The target was the transcription regulator PadR N-terminal domain-containing protein, from bacteria.

Target sequence: MGRTASSGALTESIFYILLRLHRPAHGYALMKDIAQMTDGRVNLGAGSLYGALDTLQKKGWISALEEFPQDRKIEYVITDIGKQYFEKEILRLRELLQNAEKVKETENENDR

Starting binder sequence: SEIKEQIIKDLFDMSDPLIYLKGLVKRGLNAESLRQVKKYLRKFKRLYRRFKRQGAPEEALRYARFLIRGVKRLLRKFNQ

Predicted structure:
């Protein structure tokens, strides 16, 4: 899951996890909200989601906010470090889009 | 369906208890941590059997077994 790109790109799943965790969420809510944001295209199973959460916690990109009293769910939230990596991905995506637009501009200049 | 949705929700809800149990056992091997480990092992086994009867997907069953193995590992620490 964290090995889909070697250039520093986030996988799509990690991107949406970090995006949604700009506000606290527990695992089931996180899965549901990501599915809604993407019209069902990104639908993470429990194993995939909790594996990613474990990895992101170990990297320090997210943290758990609450203890686990009386079967209450653990809420996760993005950290400042996680936000830095999220913003780096945004910059990478903007660069990709800008370069794609340059090619399309060249094609339009050649069309009459 | 409501049955499939409940299976998915219950499967997600099994993950947080394992994290909680790991923390509890790390803080101490005592009567309370033993009681909690046994309680959740029984609960996880019952949920797993229910998932099988309800036709849960294989990937869900595999993850449930992974969680049960995690709880069994914690239980073994009390029997060393």
């Amino acid at each position: 899951m964290g090995r889909t790109a070697s250039s520093g790109a986030l996988t799509e799943s990690i991107f949406y996890i970090l995006l949604r965790l700009h506000r606290p969420a527990h695992g089931y809510a996180l899965m549901k909200d990501i599915a809604q944001m993407t019209d069902g295209r990104v639908n993470l199973g429990a194993g995939s989601l909790y594996g990613a959460l474990d990895t992101l916690q170990k990297k320090g990109w997210i943290s758990a906010l609450e203890e686990f009293p009386q079967d209450r769910k653990i809420e996760y939230v993005i950290t400042d470090i996680g936000k830095q990596y999220f913003e780096k991905e945004i910059l990478r995506l903007r660069e990709l889009l800008q370069n794609a637009e340059k090619v399309k501009e060249t094609e339009n200049e050649n069309d009459r | 369906s409501e049955i499939k949705e409940q299976i998915i929700k219950d499967l997600f809800d099994m993950s947080d208890p394992l994290i909680y149990l790991k923390g509890l056992v790390k803080r101490g091997l005592n009567a309370e941590s033993l009681r909690q480990v046994k309680k959740y092992l029984r609960k996880f086994k019952r949920l797993y059997r229910r998932f099988k009867r309800q036709g849960a997907p294989e990937e869900a069953l595999r993850y449930a077994r992974f969680l049960i193995r995690g709880v069994k590992r914690l239980l073994r620490k009390f029997n060393q």

All structures and binding effects below were computed, and should be read as plausible estimates rather than measurements.

## Mutant 1: D16Q

The binder mutation D16Q was predicted to worsen binding greatly relative to the parent, the best design so far. In the binder's first helix, D16 had lain against target I74 and hydrogen-bonded to its backbone. Glutamine is longer and uncharged, and may have suited that loop less well, but the mutant could not be placed reliably. The starting design remained the parent.

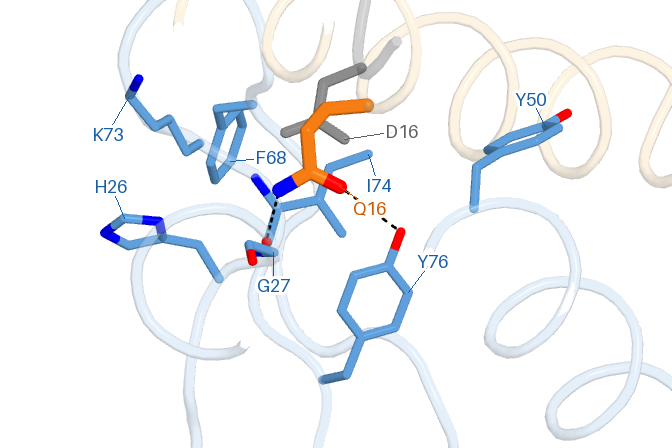
D16Q near target Y50, K73 and I74, with the old side chain gray, the new one orange and target residues blue. Each close-up shows one of several predicted models, with close polar atoms joined by dashes; the text follows the consensus of the predictions, so the two can differ.

## Mutant 2: Y40D

For Y40D, predicted affinity was greatly improved. Y40, in the binder's second helix, had made no lasting target contact, whereas aspartate formed a salt bridge with target R72. Binder Y20 also gained contact with R72, so the new charge plausibly anchored this loop. Binder E5 lost its bonds to target Y28 and K32, while binder K9 no longer sat near the like-charged target K73. This mutant became the parent.

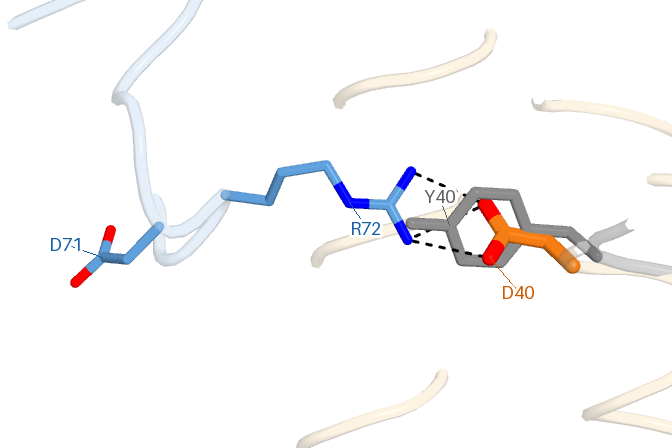
Y40D with target D71 and R72.

## Mutant 3: Y20K and L24I

The Y20K, L24I mutant was expected to associate far less readily than the parent. In the first helix, Y20 had rested on target F68, P69 and R72, and L24 on F68. No dependable complex emerged. Lysine removed an aromatic face and may have been repelled by R72, though isoleucine's different branching could also have mattered. Both mutations were dropped.

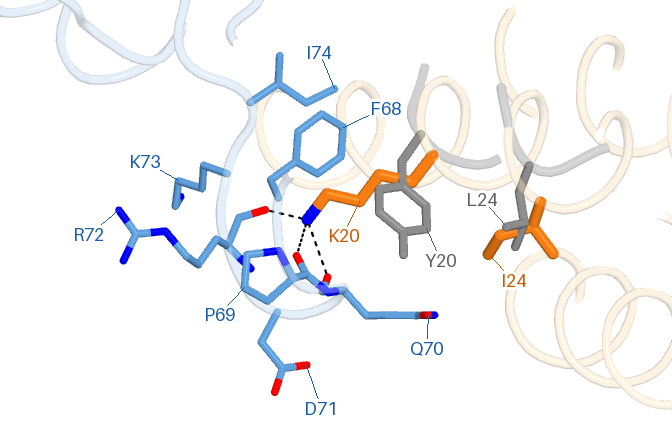
Y20K and L24I beside target F68, P69 and R72.

## Mutant 4: F12V and D40T

With F12V and D40T, the modelled binder gripped the target far worse, and neither was kept. F12, in the first helix, had nestled among target G27, Y28, M31, G45, A46, L49 and Y50. Valine was probably too small for this largely nonpolar pocket, and threonine lacked the charge to pair with target R72. The binding mode was uncertain, and the two effects could not be separated.

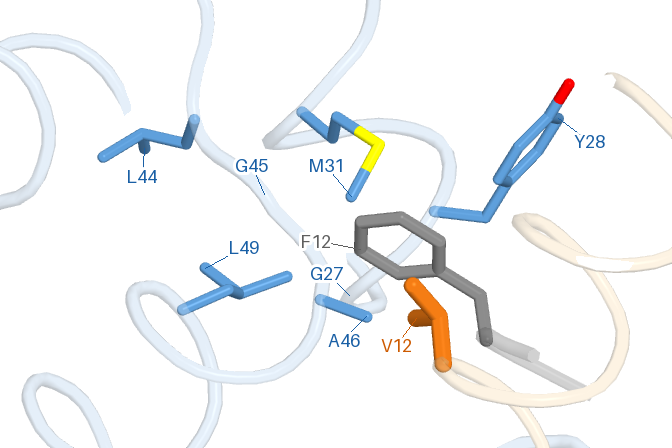
F12V among target Y28, M31, A46 and L49.

## Mutant 5: F12Y and D40T

F12Y with D40T was strongly unfavorable in the prediction. Y12 hydrogen-bonded to the backbone of target L44 and A46 but lost G27 and Y50, and T40 made no stable contact. The binder shifted, separating its Y20 from target R72 and its L24 and R27 from target F68. The added hydroxyl, the missing salt bridge or both may have displaced it. The parent stood.

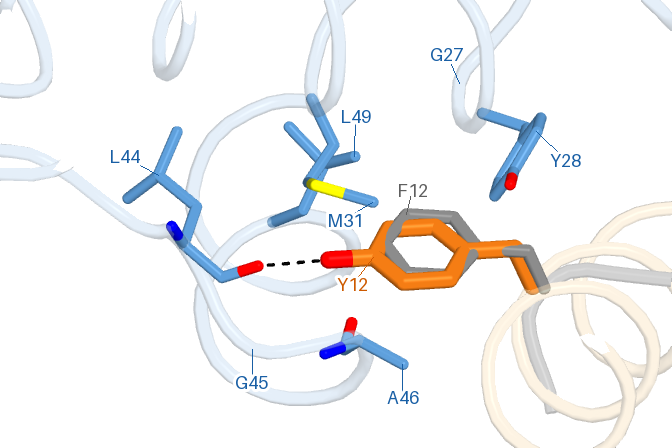
F12Y with target Y28, M31, L44 and A46.

## Mutant 6: Y20F and R27M

Next came Y20F with R27M, and computed binding worsened sharply. F20 kept target F68 and R72 but not P69, while M27, further along the first helix, touched F68 as arginine had. These small contact changes did not explain so large a drop, although the lost hydroxyl or charge may have mattered. Neither mutation was retained.

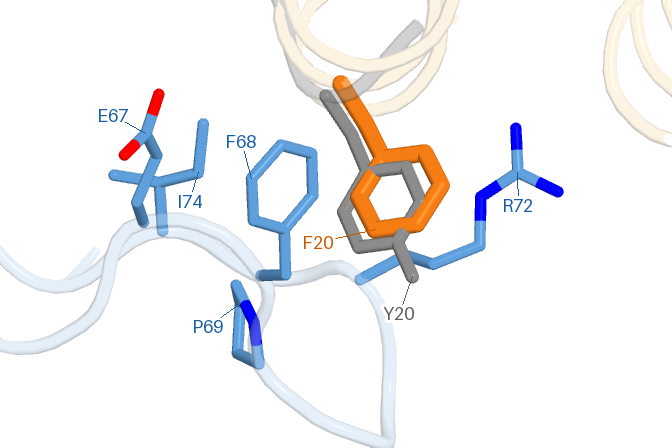
Y20F beside target F68, P69 and R72.

## Mutant 7: D16W and D40S

Predicted affinity for D16W with D40S was severely compromised, and the pair was discarded. In this parent, binder D16 had hydrogen-bonded to target Y50 and lain against Y50 and K73. Tryptophan may have crowded that site, while serine could not replace the salt bridge to target R72. The mutant found no convincing orientation.

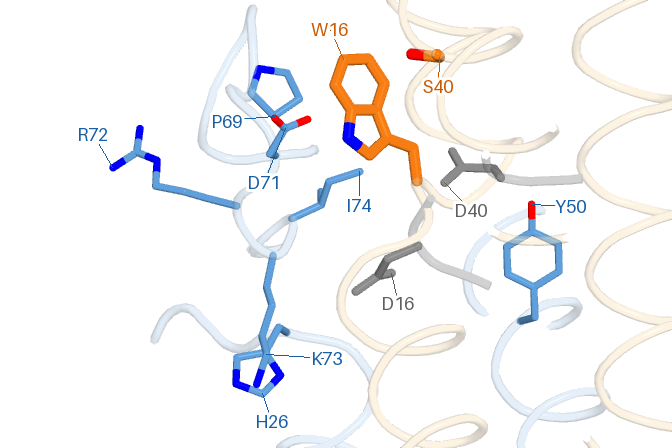
D16W and D40S with target Y50, R72 and K73.

## Mutant 8: S15T and Q36A

The S15T, Q36A mutant was predicted to associate more readily than the parent. In the first helix, T15 rested on target Y50 as serine had, perhaps more snugly with its extra methyl group. In the second, Q36 had only grazed target R72, and alanine, which favors helices, made no persistent contact. Either mutation could have supplied the gain, and both were carried forward.

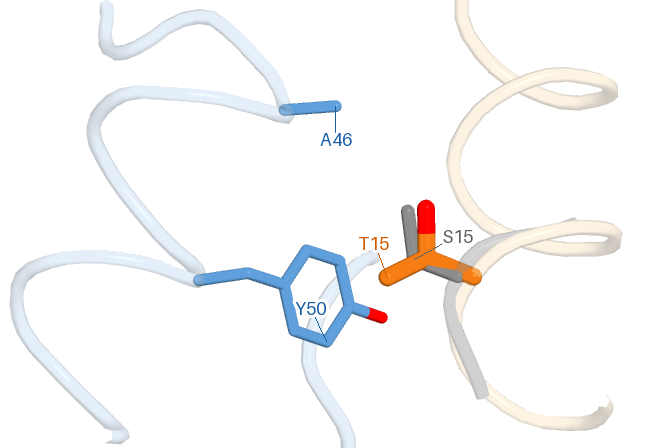
S15T near target A46 and Y50.

## Mutant 9: F12I and P17V

Carrying F12I and P17V, the binder was expected to hold the target far less well. I12 kept target G27, Y28, M31 and Y50 but no longer reached G45, A46 or L49, suggesting an underfilled pocket. V17, in the first helix, touched target R72 as proline had. Binder D16 moved from target Y50 and K73 toward H26 and I74, and binder Y20 lost target P69. The parent was unchanged.

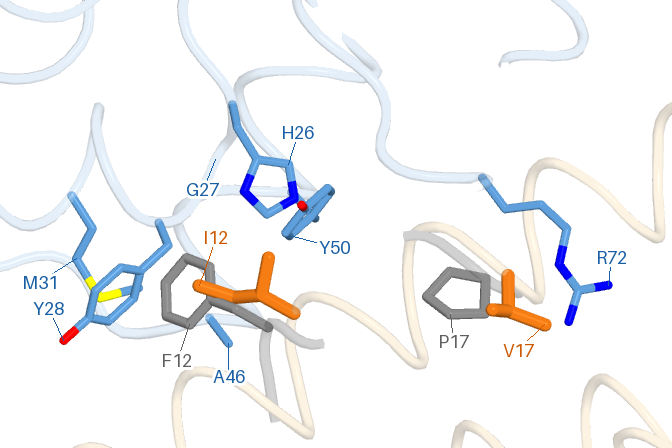
F12I and P17V with target Y28, M31, Y50 and R72.

## Mutant 10: E5K and Y63F

E5K with Y63F was computed to be highly unfavorable. Position 5, early in the first helix, had no sustained contact with either charge. F63, in the third helix, covered target A46 and G47 as tyrosine had. Elsewhere, binder F12 lost target G45, D16 lost its packing against Y50, and P17 lost R72. The mutated sites offered no clear explanation, and both reverted.

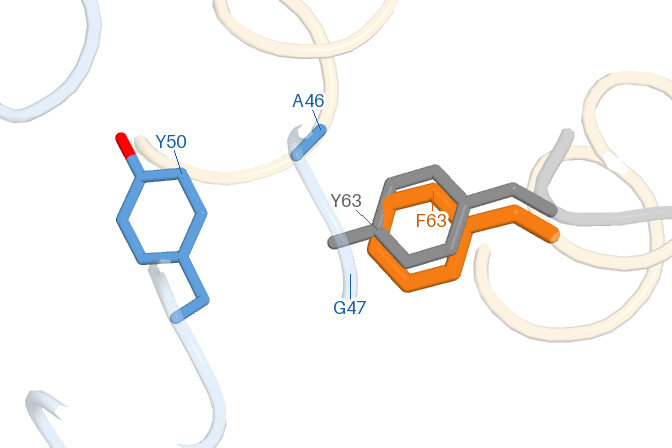
Y63F with target A46, G47 and Y50.

## Mutant 11: T15W and G23F

For T15W with G23F, modelled binding worsened greatly. Both sites lay in the first helix, where T15 had met target Y50 and G23 had just brushed target E67 and F68. Large rings in place of small residues may have held the helix off the target, but no trustworthy structure was obtained to check this. Neither was adopted.

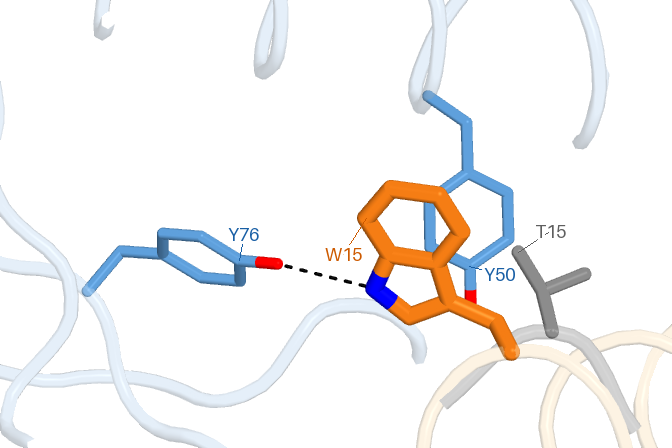
T15W beside target Y50 and Y76.

## Mutant 12: E5K and L21F

Expected affinity for E5K with L21F was badly compromised, with no well-defined complex. Binder E5 had lacked a steady partner, and L21, also in the first helix, had only skimmed target R72. Lysine might have been repelled by target K32, or phenylalanine might have disturbed the binder's own packing. The old contacts settled neither idea, and the parent stayed.

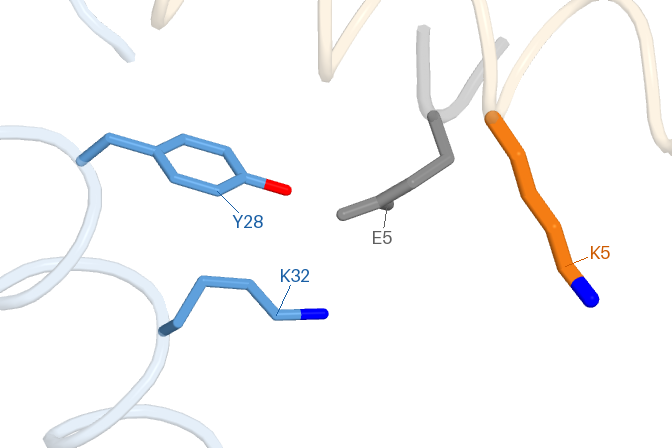
E5K, laid onto the parent's pose, near target Y28 and K32.

## Mutant 13: Y20Q and L24F

The Y20Q, L24F mutant was modelled as associating less readily than the parent. Q20 kept target F68, P69 and R72, added I74 and hydrogen-bonded to the R72 backbone. F24, however, made only glancing contact with F68. Binder D16 gained a backbone hydrogen bond from target I74, while binder F12 lost target G45. The new polar bonds apparently did not repay the altered packing, and the mutant was set aside.

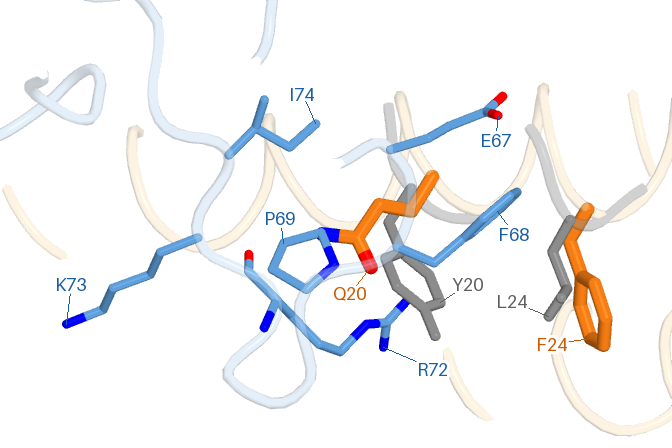
Y20Q and L24F with target F68, P69, R72 and I74.

## Mutant 14: R27W and Y63F

With R27W and Y63F, the predicted grip was far weaker and the binder's position unresolved. Binder R27 had leaned on target F68, and binder Y63 on target A46 and G47. Tryptophan may have fitted poorly beside F68. Y63F had now appeared in two much weaker predictions, but never alone, so its share was unknown. Both were rejected.

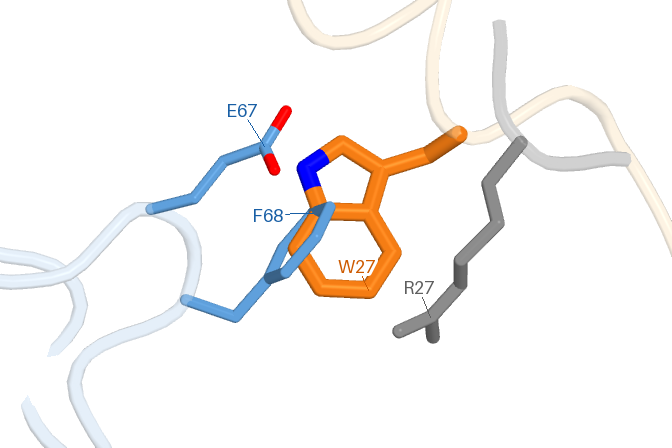
R27W, laid onto the parent's pose, beside target E67 and F68.

## Mutant 15: D40E

D40E was strongly unfavorable in the computation. Glutamate kept the negative charge but lost the salt bridge with target R72. Binder F12 also lost target G45, and binder D16 traded packing on target Y50 and K73 for I74. This single mutation suggested that side-chain length mattered as well as charge, and aspartate was kept.

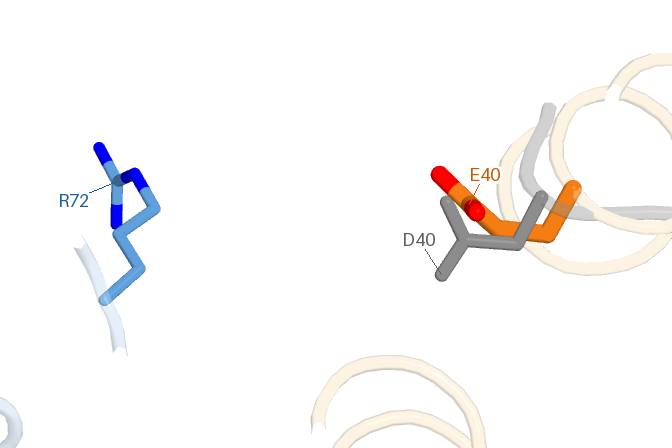
D40E with target R72.

## Mutant 16: E5W and K9Y

When E5W and K9Y were combined, predicted binding worsened markedly. In the first helix, W5 gained contacts with target Y28 and K32, and Y9 kept Y28 while adding a hydrogen bond to target K73. Binder I8 reached target Y28 and M31, but binder F12 lost target G45. The added contacts did not account for the decline, unless the extra bulk had unseated F12 slightly. The pair was not kept.

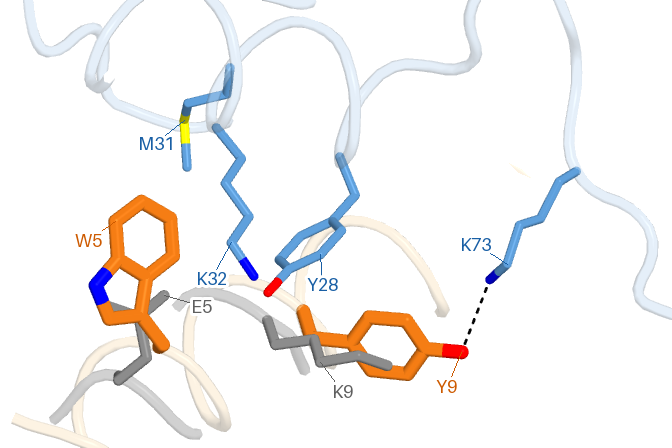
E5W and K9Y with target Y28, M31, K32 and K73.

## Mutant 17: F12Q

Computed affinity for F12Q was greatly compromised, and no credible bound arrangement appeared. A flexible, polar amide had replaced the binder's ring in the pocket lined by target Y28, M31 and L49. This isolated mutation supported the inference that the pocket favored a large nonpolar group. F12 was retained.

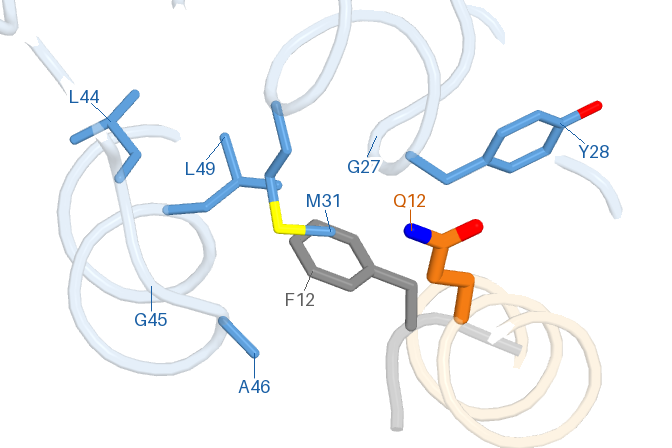
F12Q among target Y28, M31, A46 and L49.

## Mutant 18: K9Y and P17A

The K9Y, P17A mutant was expected to associate more readily than the parent. Y9 lay against target Y28 as lysine had, while A17 only grazed target R72. Binder F12 gained a backbone hydrogen bond to target Y50 and binder D13 a salt bridge with target K73, although binder D16 packed less against both. Replacing proline may have regularized the helix, and removing lysine may have eased the approach to K73. K9Y had fared very differently with E5W, so its own contribution remained uncertain. Both mutations were kept.

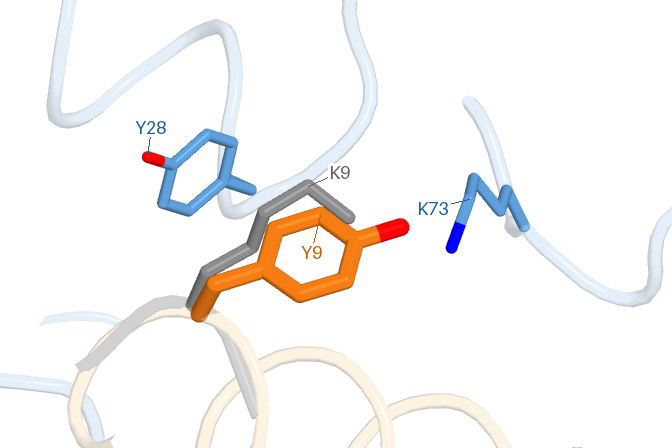
K9Y with target Y28 and K73.

## Final design

Mutant 18 was the best overall, carrying K9Y, S15T, P17A, Q36A and Y40D. It had a confidently modelled interface and was predicted to bind far better than the starting design.

Final binder sequence: SEIKEQIIYDLFDMTDALIYLKGLVKRGLNAESLRAVKKDLRKFKRLYRRFKRQGAPEEALRYARFLIRGVKRLLRKFNQ

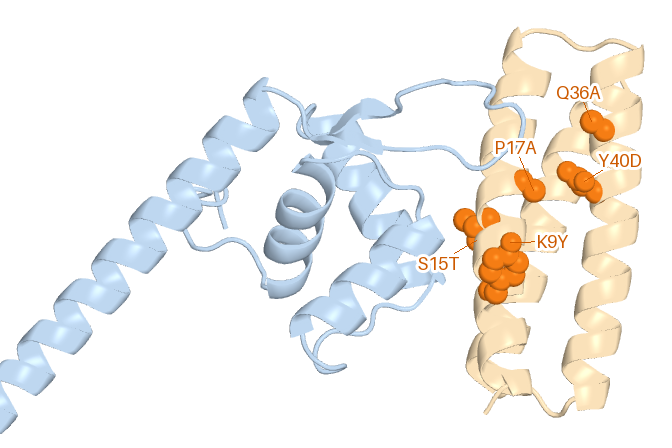
The final complex, with the target pale blue, the binder pale orange and side chains that differ from the start as orange spheres.

## What the predictions favored

The predictions favored two binder anchors: phenylalanine at position 12, in the pocket around target Y28, M31 and L49, and aspartate at position 40, paired with target R72. Aspartate was also favored at 16, where it hydrogen-bonded to target Y50.

Evidence for the supporting positions came mostly from paired mutations. The best model placed binder Y20, L24 and R27 on the target's F68 loop, a small T15 and a nonpolar I19 against target Y50, aromatic Y9 on target Y28, and Y63 over target A46 and G47. Acidic binder D13 met target K73, and alanine was accommodated at binder positions 17 and 36.

The predictions argued against smaller or more polar residues at binder position 12, a longer or neutral one at 40, and glutamine at 16. Every mutant that introduced tryptophan along the first helix also fared much worse, and extra contacts alone were no guide to stronger predicted binding.